Editing a minibinder against ribonuclease T1

The target is ribonuclease T1 from Actinomycetes.

Target sequence: MRTLISAVTLATTVAFGSTAYAAPTAHPTSSSITAIDTCALSSLPSQASDTLKLIHSGGPFPYRQDGTVFSNREGILPSQSSGYYHEYTVKTPGSPDRGARRLIGGGAKTTPAHVYYTGDHYASFCEVDENS

Starting binder sequence: QEEEYKRKLWELSRQIDELTAEMNADDAENAALKAAGKASSKEEQEYKERHRRKFRQLLQLRRRYRELLKRYMEYKRRQAQ

Structure prediction before any mutation:
Amino acid sequence: MRTLISAVTLATTVAFGSTAYAAPTAHPTSSSITAIDTCALSSLPSQASDTLKLIHSGGPFPYRQDGTVFSNREGILPSQSSGYYHEYTVKTPGSPDRGARRLIGGGAKTTPAHVYYTGDHYASFCEVDENS
Amino acid sequence: QEEEYKRKLWELSRQIDELTAEMNADDAENAALKAAGKASSKEEQEYKERHRRKFRQLLQLRRRYRELLKRYMEYKRRQAQ
Repeated sequence: MRTLISAVTLATTVAFGSTAYAAPTAHPTSSSITAIDTCALSSLPSQASDTLKLIHSGGPFPYRQDGTVFSNREGILPSQSSGYYHEYTVKTPGSPDRGARRLIGGGAKTTPAHVYYTGDHYASFCEVDENS
Repeated sequence: QEEEYKRKLWELSRQIDELTAEMNADDAENAALKAAGKASSKEEQEYKERHRRKFRQLLQLRRRYRELLKRYMEYKRRQAQ
């Protein structure tokens, strides 16, 4: 005596429209995971280097959000286990808030195997070359 | 006009940070229940439903922040000319 509320038609909208059409260009399904560009540390705002020093020292950090898990919910960075990525604020001089600049550390917390930079509030990233 | 941009950016940033913290906490709680073998089917459904709703809201807030930030940066660029 249970009317199945067919969850119906949800399957219809699985049309992957999002997979095929939401990506205007930049985010293919998986084969271009190697497409994240490299950026020289020297090409970034100097505050990125300051944040990197804090990462290596384990803090203290100026913002309570620094060192928290970055969940990579949009999947722009390579897929990794939960807790692999951590995010840190890169200060924007004159900004009244945290601004849009972040470093993301992947792997060990104070010696991350990979470091990524975003200047546009998680919309795109480059992988930081710390030796440049 | 600059102060109005800043106030709106601050509010959006605060909402994004709060929602992100909520979602991270939800994820940690769900993971702990699973690790303890205590995640019921009902609790898993409620978690997925909350997550889907909050994720949609987060993307909307991030889009608003990015668009407003672009307008602010353009405003500042015009003032520097």

All structures and binding effects described here are computed predictions, and none is an experimental measurement.

Variant 1. In the starting design, which is the first reference, binder K6 rests against target P96, D17 bonds with target Q65 and R98, and R62 pairs with target E74 while touching Y122. What do K6R, D17N and R62A do together? Prediction: Predicted affinity falls sharply, and the binder cannot be placed reliably on the target. Removing the charges behind two salt bridges is a likely cause, though the three edits cannot be judged separately.

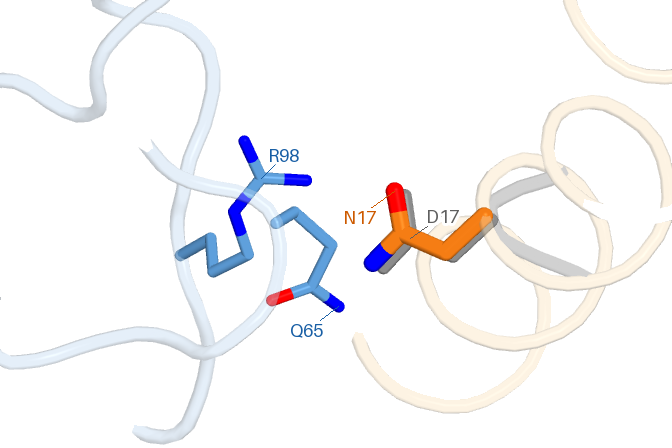
D17N is overlaid on the reference pose near target Q65 and R98, with the old side chain gray, the new one orange and target residues blue. Here and below, any dashes link polar atoms that lie close in one sampled model; the text counts only contacts that most of the models share.

Variant 2. N24, on the binder's first helix, hydrogen-bonds to target S71, R73 and the backbone of V69. What follows from N24A? Prediction: There is a large fall in predicted affinity, and no dependable binding position emerges. Alanine's methyl group cannot form hydrogen bonds, so the edit probably releases an anchor on this target loop.

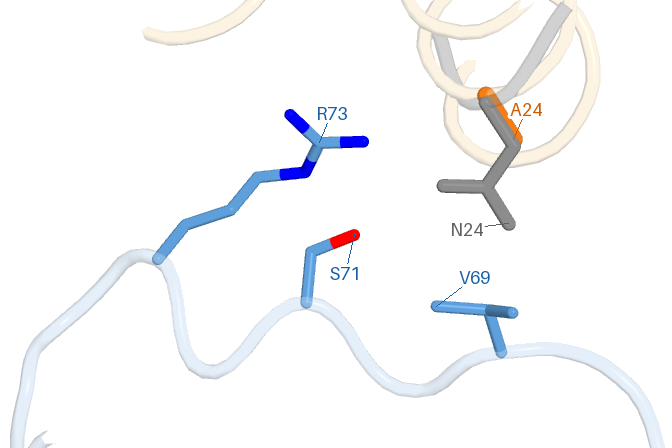
N24A is shown on the reference pose beside target V69, S71 and R73.

Variant 3. How does N24H fare, with a polar ring replacing the amide that bonds to target V69, S71 and R73? Prediction: Predicted affinity falls far below the reference, and the binder's placement is uncertain. Histidine can donate and accept hydrogen bonds, but it is bulkier and presents them at different angles. Together with alanine, it suggests that this site depends on asparagine's shape as well as its polarity.

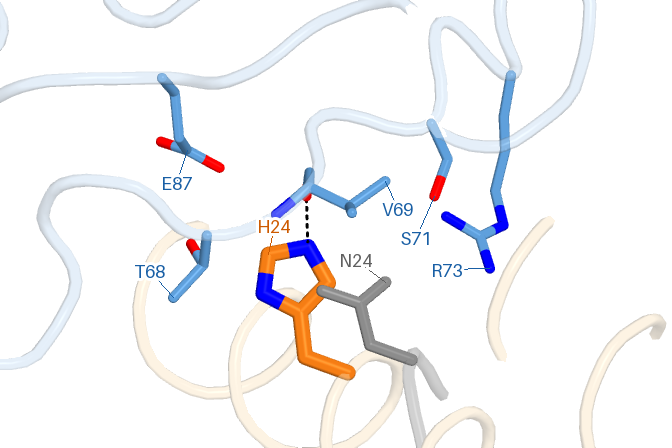
N24H appears among target T68, V69, S71, R73 and E87.

Variant 4. S13 on the binder's first helix grazes target D97, while L59 and Y65 on the second lie against target E74 and H121, respectively. What comes of S13A, L59V and Y65Q? Prediction: Predicted affinity falls. The binder shifts, with A13 touching target H121 and making a backbone hydrogen bond to it. Binder Q65 also bonds to H121, while V59 has no lasting contact. Binder D17 trades its bond to target Q65 for links to R102 and H121, and binder R66 loses its bond to the H121 backbone. The new polar contacts may not make up for the lost bonds and packing, but no single edit can be blamed.

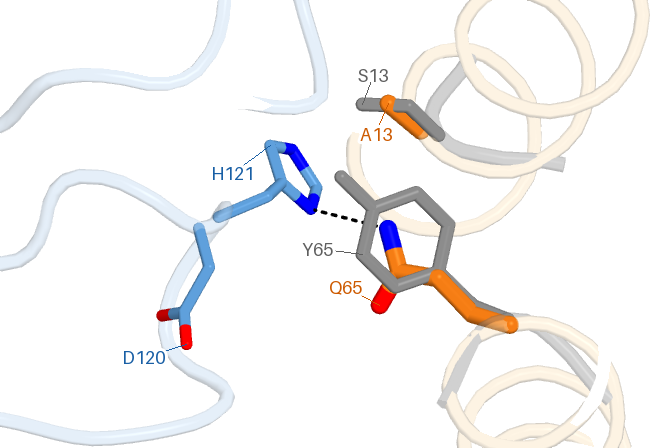
Y65Q and S13A are drawn near target D120 and H121, with the old binder overlaid on the new pose.

Variant 5. F55, on the binder's second helix, lies against target R73 and E74. What happens with F55E? Prediction: The edit lowers predicted affinity. In a shifted pose, E55 still touches target R73 but no longer meets E74. An acid might seem a natural partner for arginine, yet no salt bridge appears. The likely costs are a smaller packing surface and a negative charge close to E74.

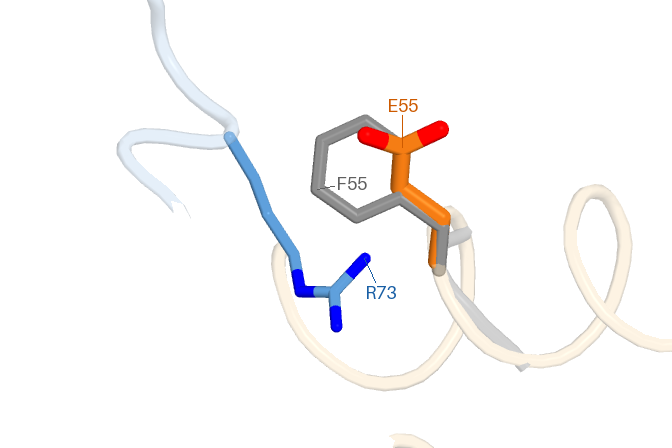
F55E is shown beside target R73, with the old binder overlaid on the new pose.

Variant 6. D17, on the binder's first helix, hydrogen-bonds to target Q65 and forms a salt bridge with R98. What is the effect of D17T alone? Prediction: Predicted affinity falls steeply, leaving no trustworthy model of the complex. Threonine is polar but uncharged, so it cannot replace the salt bridge, and its branched shape suits a helix poorly. The lost charge is a plausible main cause.

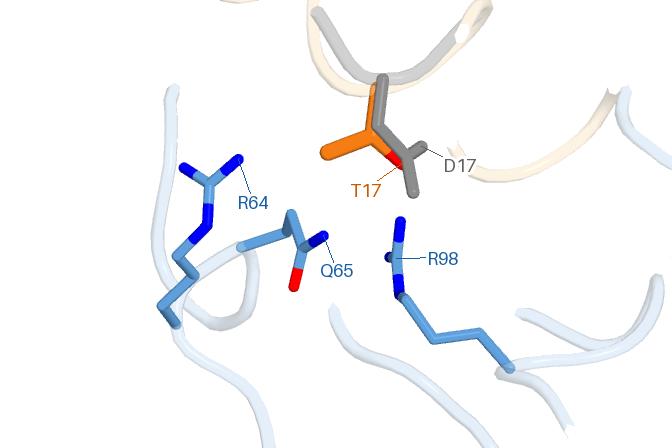
D17T is placed on the reference pose near target R64, Q65 and R98.

Variant 7. Binder D17 engages target Q65 and R98, M23 leans on target R73, and F55 covers target R73 and E74. How do D17K, M23Q and F55D compare with the reference? Prediction: The fall in predicted affinity is large, and the binding position is unresolved. Lysine near target R98 and aspartate near target E74 could each cause repulsion, although their shares, and that of M23Q, are unknown.

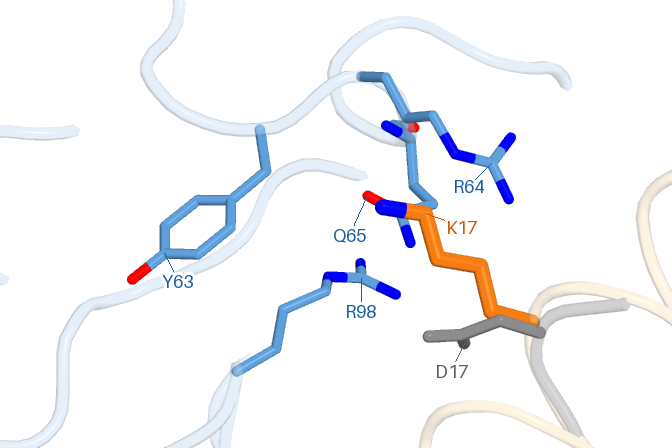
D17K is overlaid on the reference pose with target Y63, R64, Q65 and R98.

Variant 8. Along the binder's second helix, L59 touches target E74, R62 bridges to E74 and rests on Y122, and L69 skims target A100. What results from L59I, R62Q and L69I? Prediction: Predicted affinity drops a long way, with no reliable placement, so the starting design remains the reference. Glutamine cannot keep the salt bridge to E74, which may explain the drop, but the two isoleucines could also disturb helix packing.

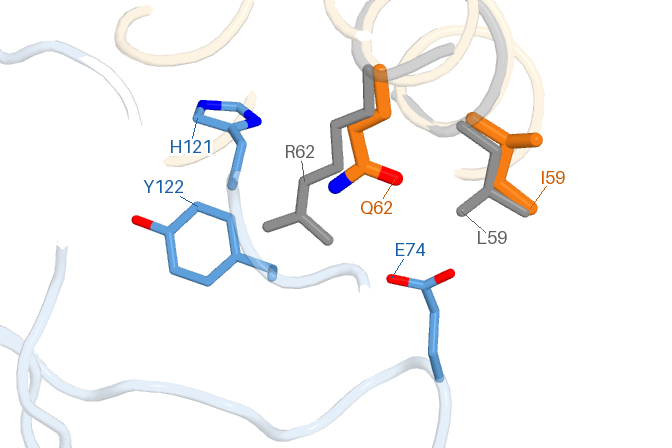
R62Q and L59I are shown on the reference pose near target E74, H121 and Y122.

Variant 9. Binder W10 and S13 only brush target D97, and binder M73 has no consistent target contact. What do W10R, S13I and M73R bring? Prediction: Predicted affinity rises, and this variant becomes the reference. I13 settles against target A100 and H121, while binder R10 lightly meets target P96 and D97, and binder R73 just reaches target D120. The pose shifts, giving binder D17 and R62 hydrogen bonds to H121. Binder D17, N24 and R66 lose their bonds to target Q65, S71 and the H121 backbone, respectively. Added positive charge near two target aspartates may help, though no edit is tested alone here.

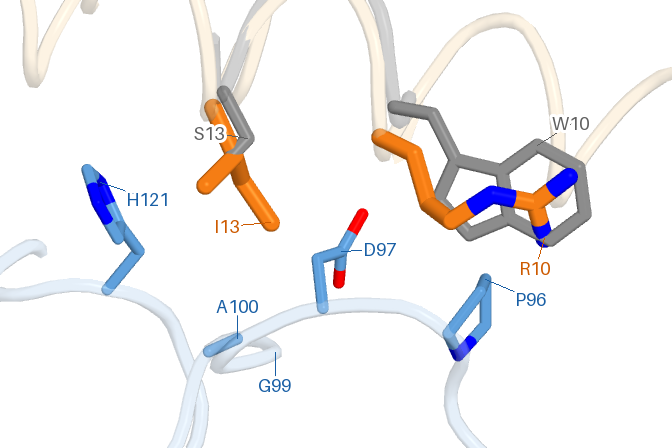
W10R and S13I appear with target P96, D97, G99, A100 and H121, with the old binder overlaid on the new pose.

Variant 10. In the new reference, binder D17 forms a salt bridge with target R102 and a hydrogen bond with H121. Where does D17M lead? Prediction: Predicted affinity falls heavily. The binder adopts a different pose, in which M17 lies against target G99, A100 and H121. Nonpolar packing seems a poor substitute for a carboxylate that finds a target arginine in both references so far.

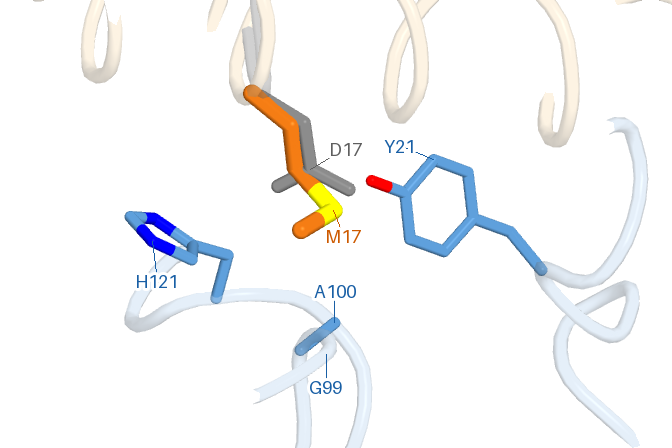
D17M is drawn with target Y21, G99, A100 and H121, with the old binder overlaid on the new pose.

Variant 11. Binder F55 still rests on target R73 and E74. What does F55H change? Prediction: Predicted affinity holds about level, and the reference keeps F55. H55 makes only slight contact with target R73, and binder L59 leaves target E74. Elsewhere, binder Y65 bonds to the backbone of target D120, and the binder's own R73 forms a salt bridge with D120. These gains may offset the lost packing, and a mostly neutral ring would avoid the repulsion suspected with glutamate.

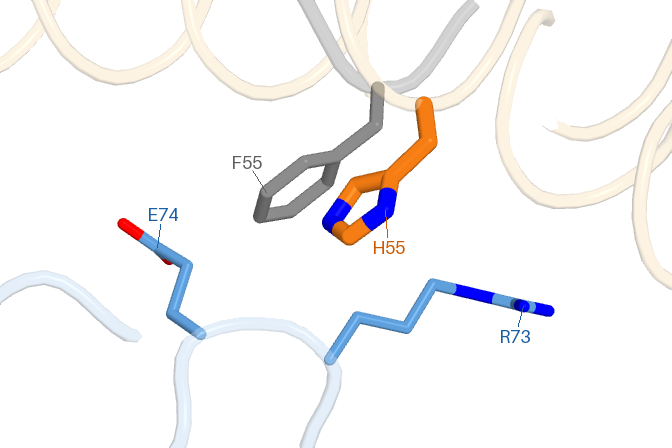
F55H is shown next to target R73 and E74.

Variant 12. Binder Y65 lies against target D120 and H121. How does the design respond to Y65L? Prediction: A large fall in predicted affinity follows. L65 keeps contact with H121, and binder L69 takes up packing against D120. So modest a change in contacts does not explain the size of the fall, though leucine's lack of a flat ring and a hydroxyl may matter.

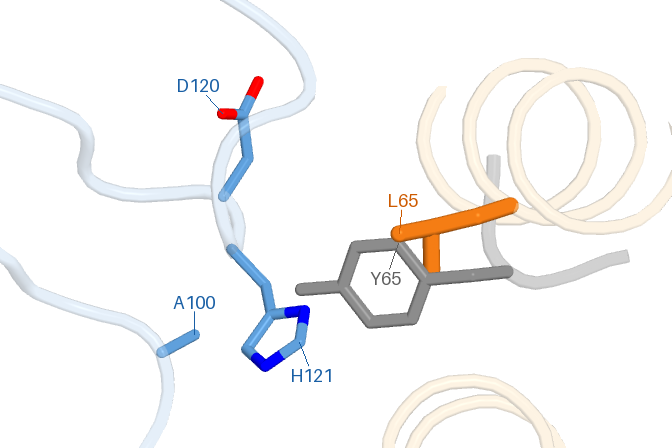
Y65L appears beside target A100, D120 and H121.

Variant 13. Binder D17 links to target R102 and H121, F55 meets target R73 and E74, and R66 touches target A123 and bonds to its backbone. What is the result of D17W, F55Y and R66W? Prediction: Predicted affinity falls sharply, and the complex has no dependable geometry. Two bulky tryptophans replace charged, bonding side chains and may crowd the interface. The earlier single edits at D17 suggest that its loss could be enough.

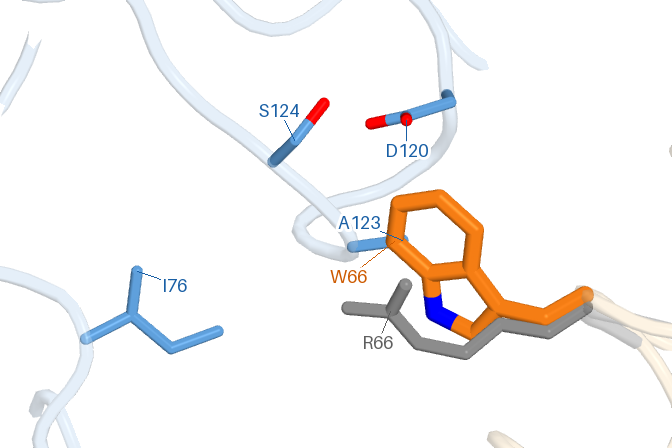
R66W is placed on the reference pose among target I76, D120, A123 and S124.

Variant 14. I16, on the binder's first helix, sits against target H121. What does I16L do? Prediction: Predicted affinity rises, and the edit is carried into the reference. L16 still touches H121, while binder R62 gains contact with target A123 and binder L59 loses contact with target E74. The contacts offer no clear explanation. Leucine generally favors helices more than isoleucine does, and it may fit this spot more comfortably.

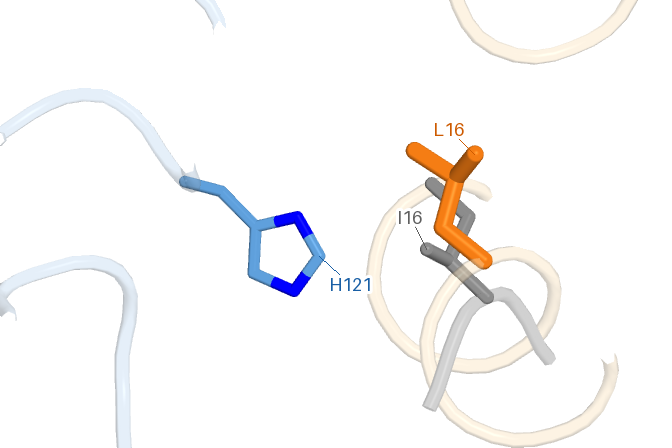
I16L is shown beside target H121.

Variant 15. D27, on the binder's first helix, forms a salt bridge with target R73. What happens when D27R reverses its charge? Prediction: Predicted affinity falls by a wide margin, and the binder's position becomes uncertain. The edit probably turns attraction into repulsion at a target arginine that several binder residues surround.

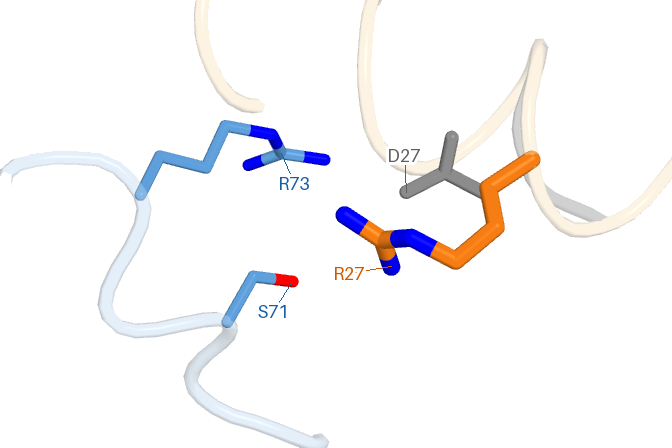
D27R is overlaid on the reference pose near target S71 and R73.

Variant 16. Binder I13 rests against target A100 and H121. How does I13S, which restores the starting residue, fare? Prediction: Predicted affinity rises, making this variant the reference. S13 touches and hydrogen-bonds to target D97. As the pose shifts, binder K6 and L9 meet target P96, and binder D17 regains its bond to target Q65. Target H121 loses its contact with L16, its bond to D17 and its backbone bond to R62. A small hydroxyl appears to let the first helix settle against P96 and D97. This suggests that the gain in variant 9 may owe more to one or both arginines than to isoleucine.

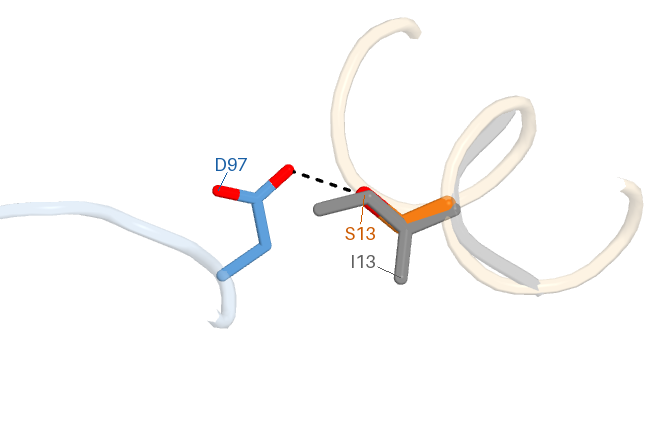
I13S is drawn near target D97, with the old binder overlaid on the new pose.

Variant 16 is the best design overall. It carries W10R, I16L and M73R, its modelled interface is confident, and its predicted affinity is far above that of the start.

Final binder sequence: QEEEYKRKLRELSRQLDELTAEMNADDAENAALKAAGKASSKEEQEYKERHRRKFRQLLQLRRRYRELLKRYREYKRRQAQ

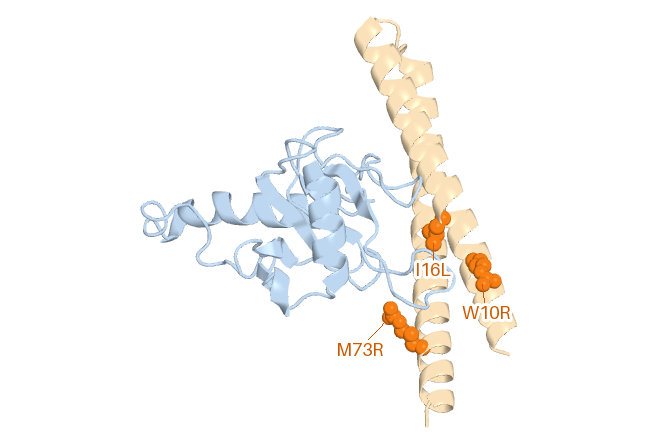
The whole final complex shows the target in pale blue and the binder in pale orange, with side chains that differ from the start as orange spheres.

What does this target want from a binder? On the first helix, the predictions favor aspartate at 17 for target Q65 and R98, asparagine at 24 for target V69, S71 and R73, and an acid at 27 facing target R73. They also prefer serine to isoleucine at 13, beside target D97, and leucine to isoleucine at 16. Binder R10 bonds to the backbone of target P96, around which binder K6, L9 and Y72 gather, although the arginines at binder positions 10 and 73 are never tested singly.

On the second helix, the predictions favor tyrosine at 65 against target D97 and H121, and a neutral ring at 55 over target R73 and E74. Binder R62, paired with target E74, and binder R66, bonded to the backbone of target H121, also look worth keeping, though that evidence comes from combined edits. The predictions argue against replacing binder D17 or N24, exchanging Y65 for leucine, or placing a positive charge at 27 or a negative one at 55.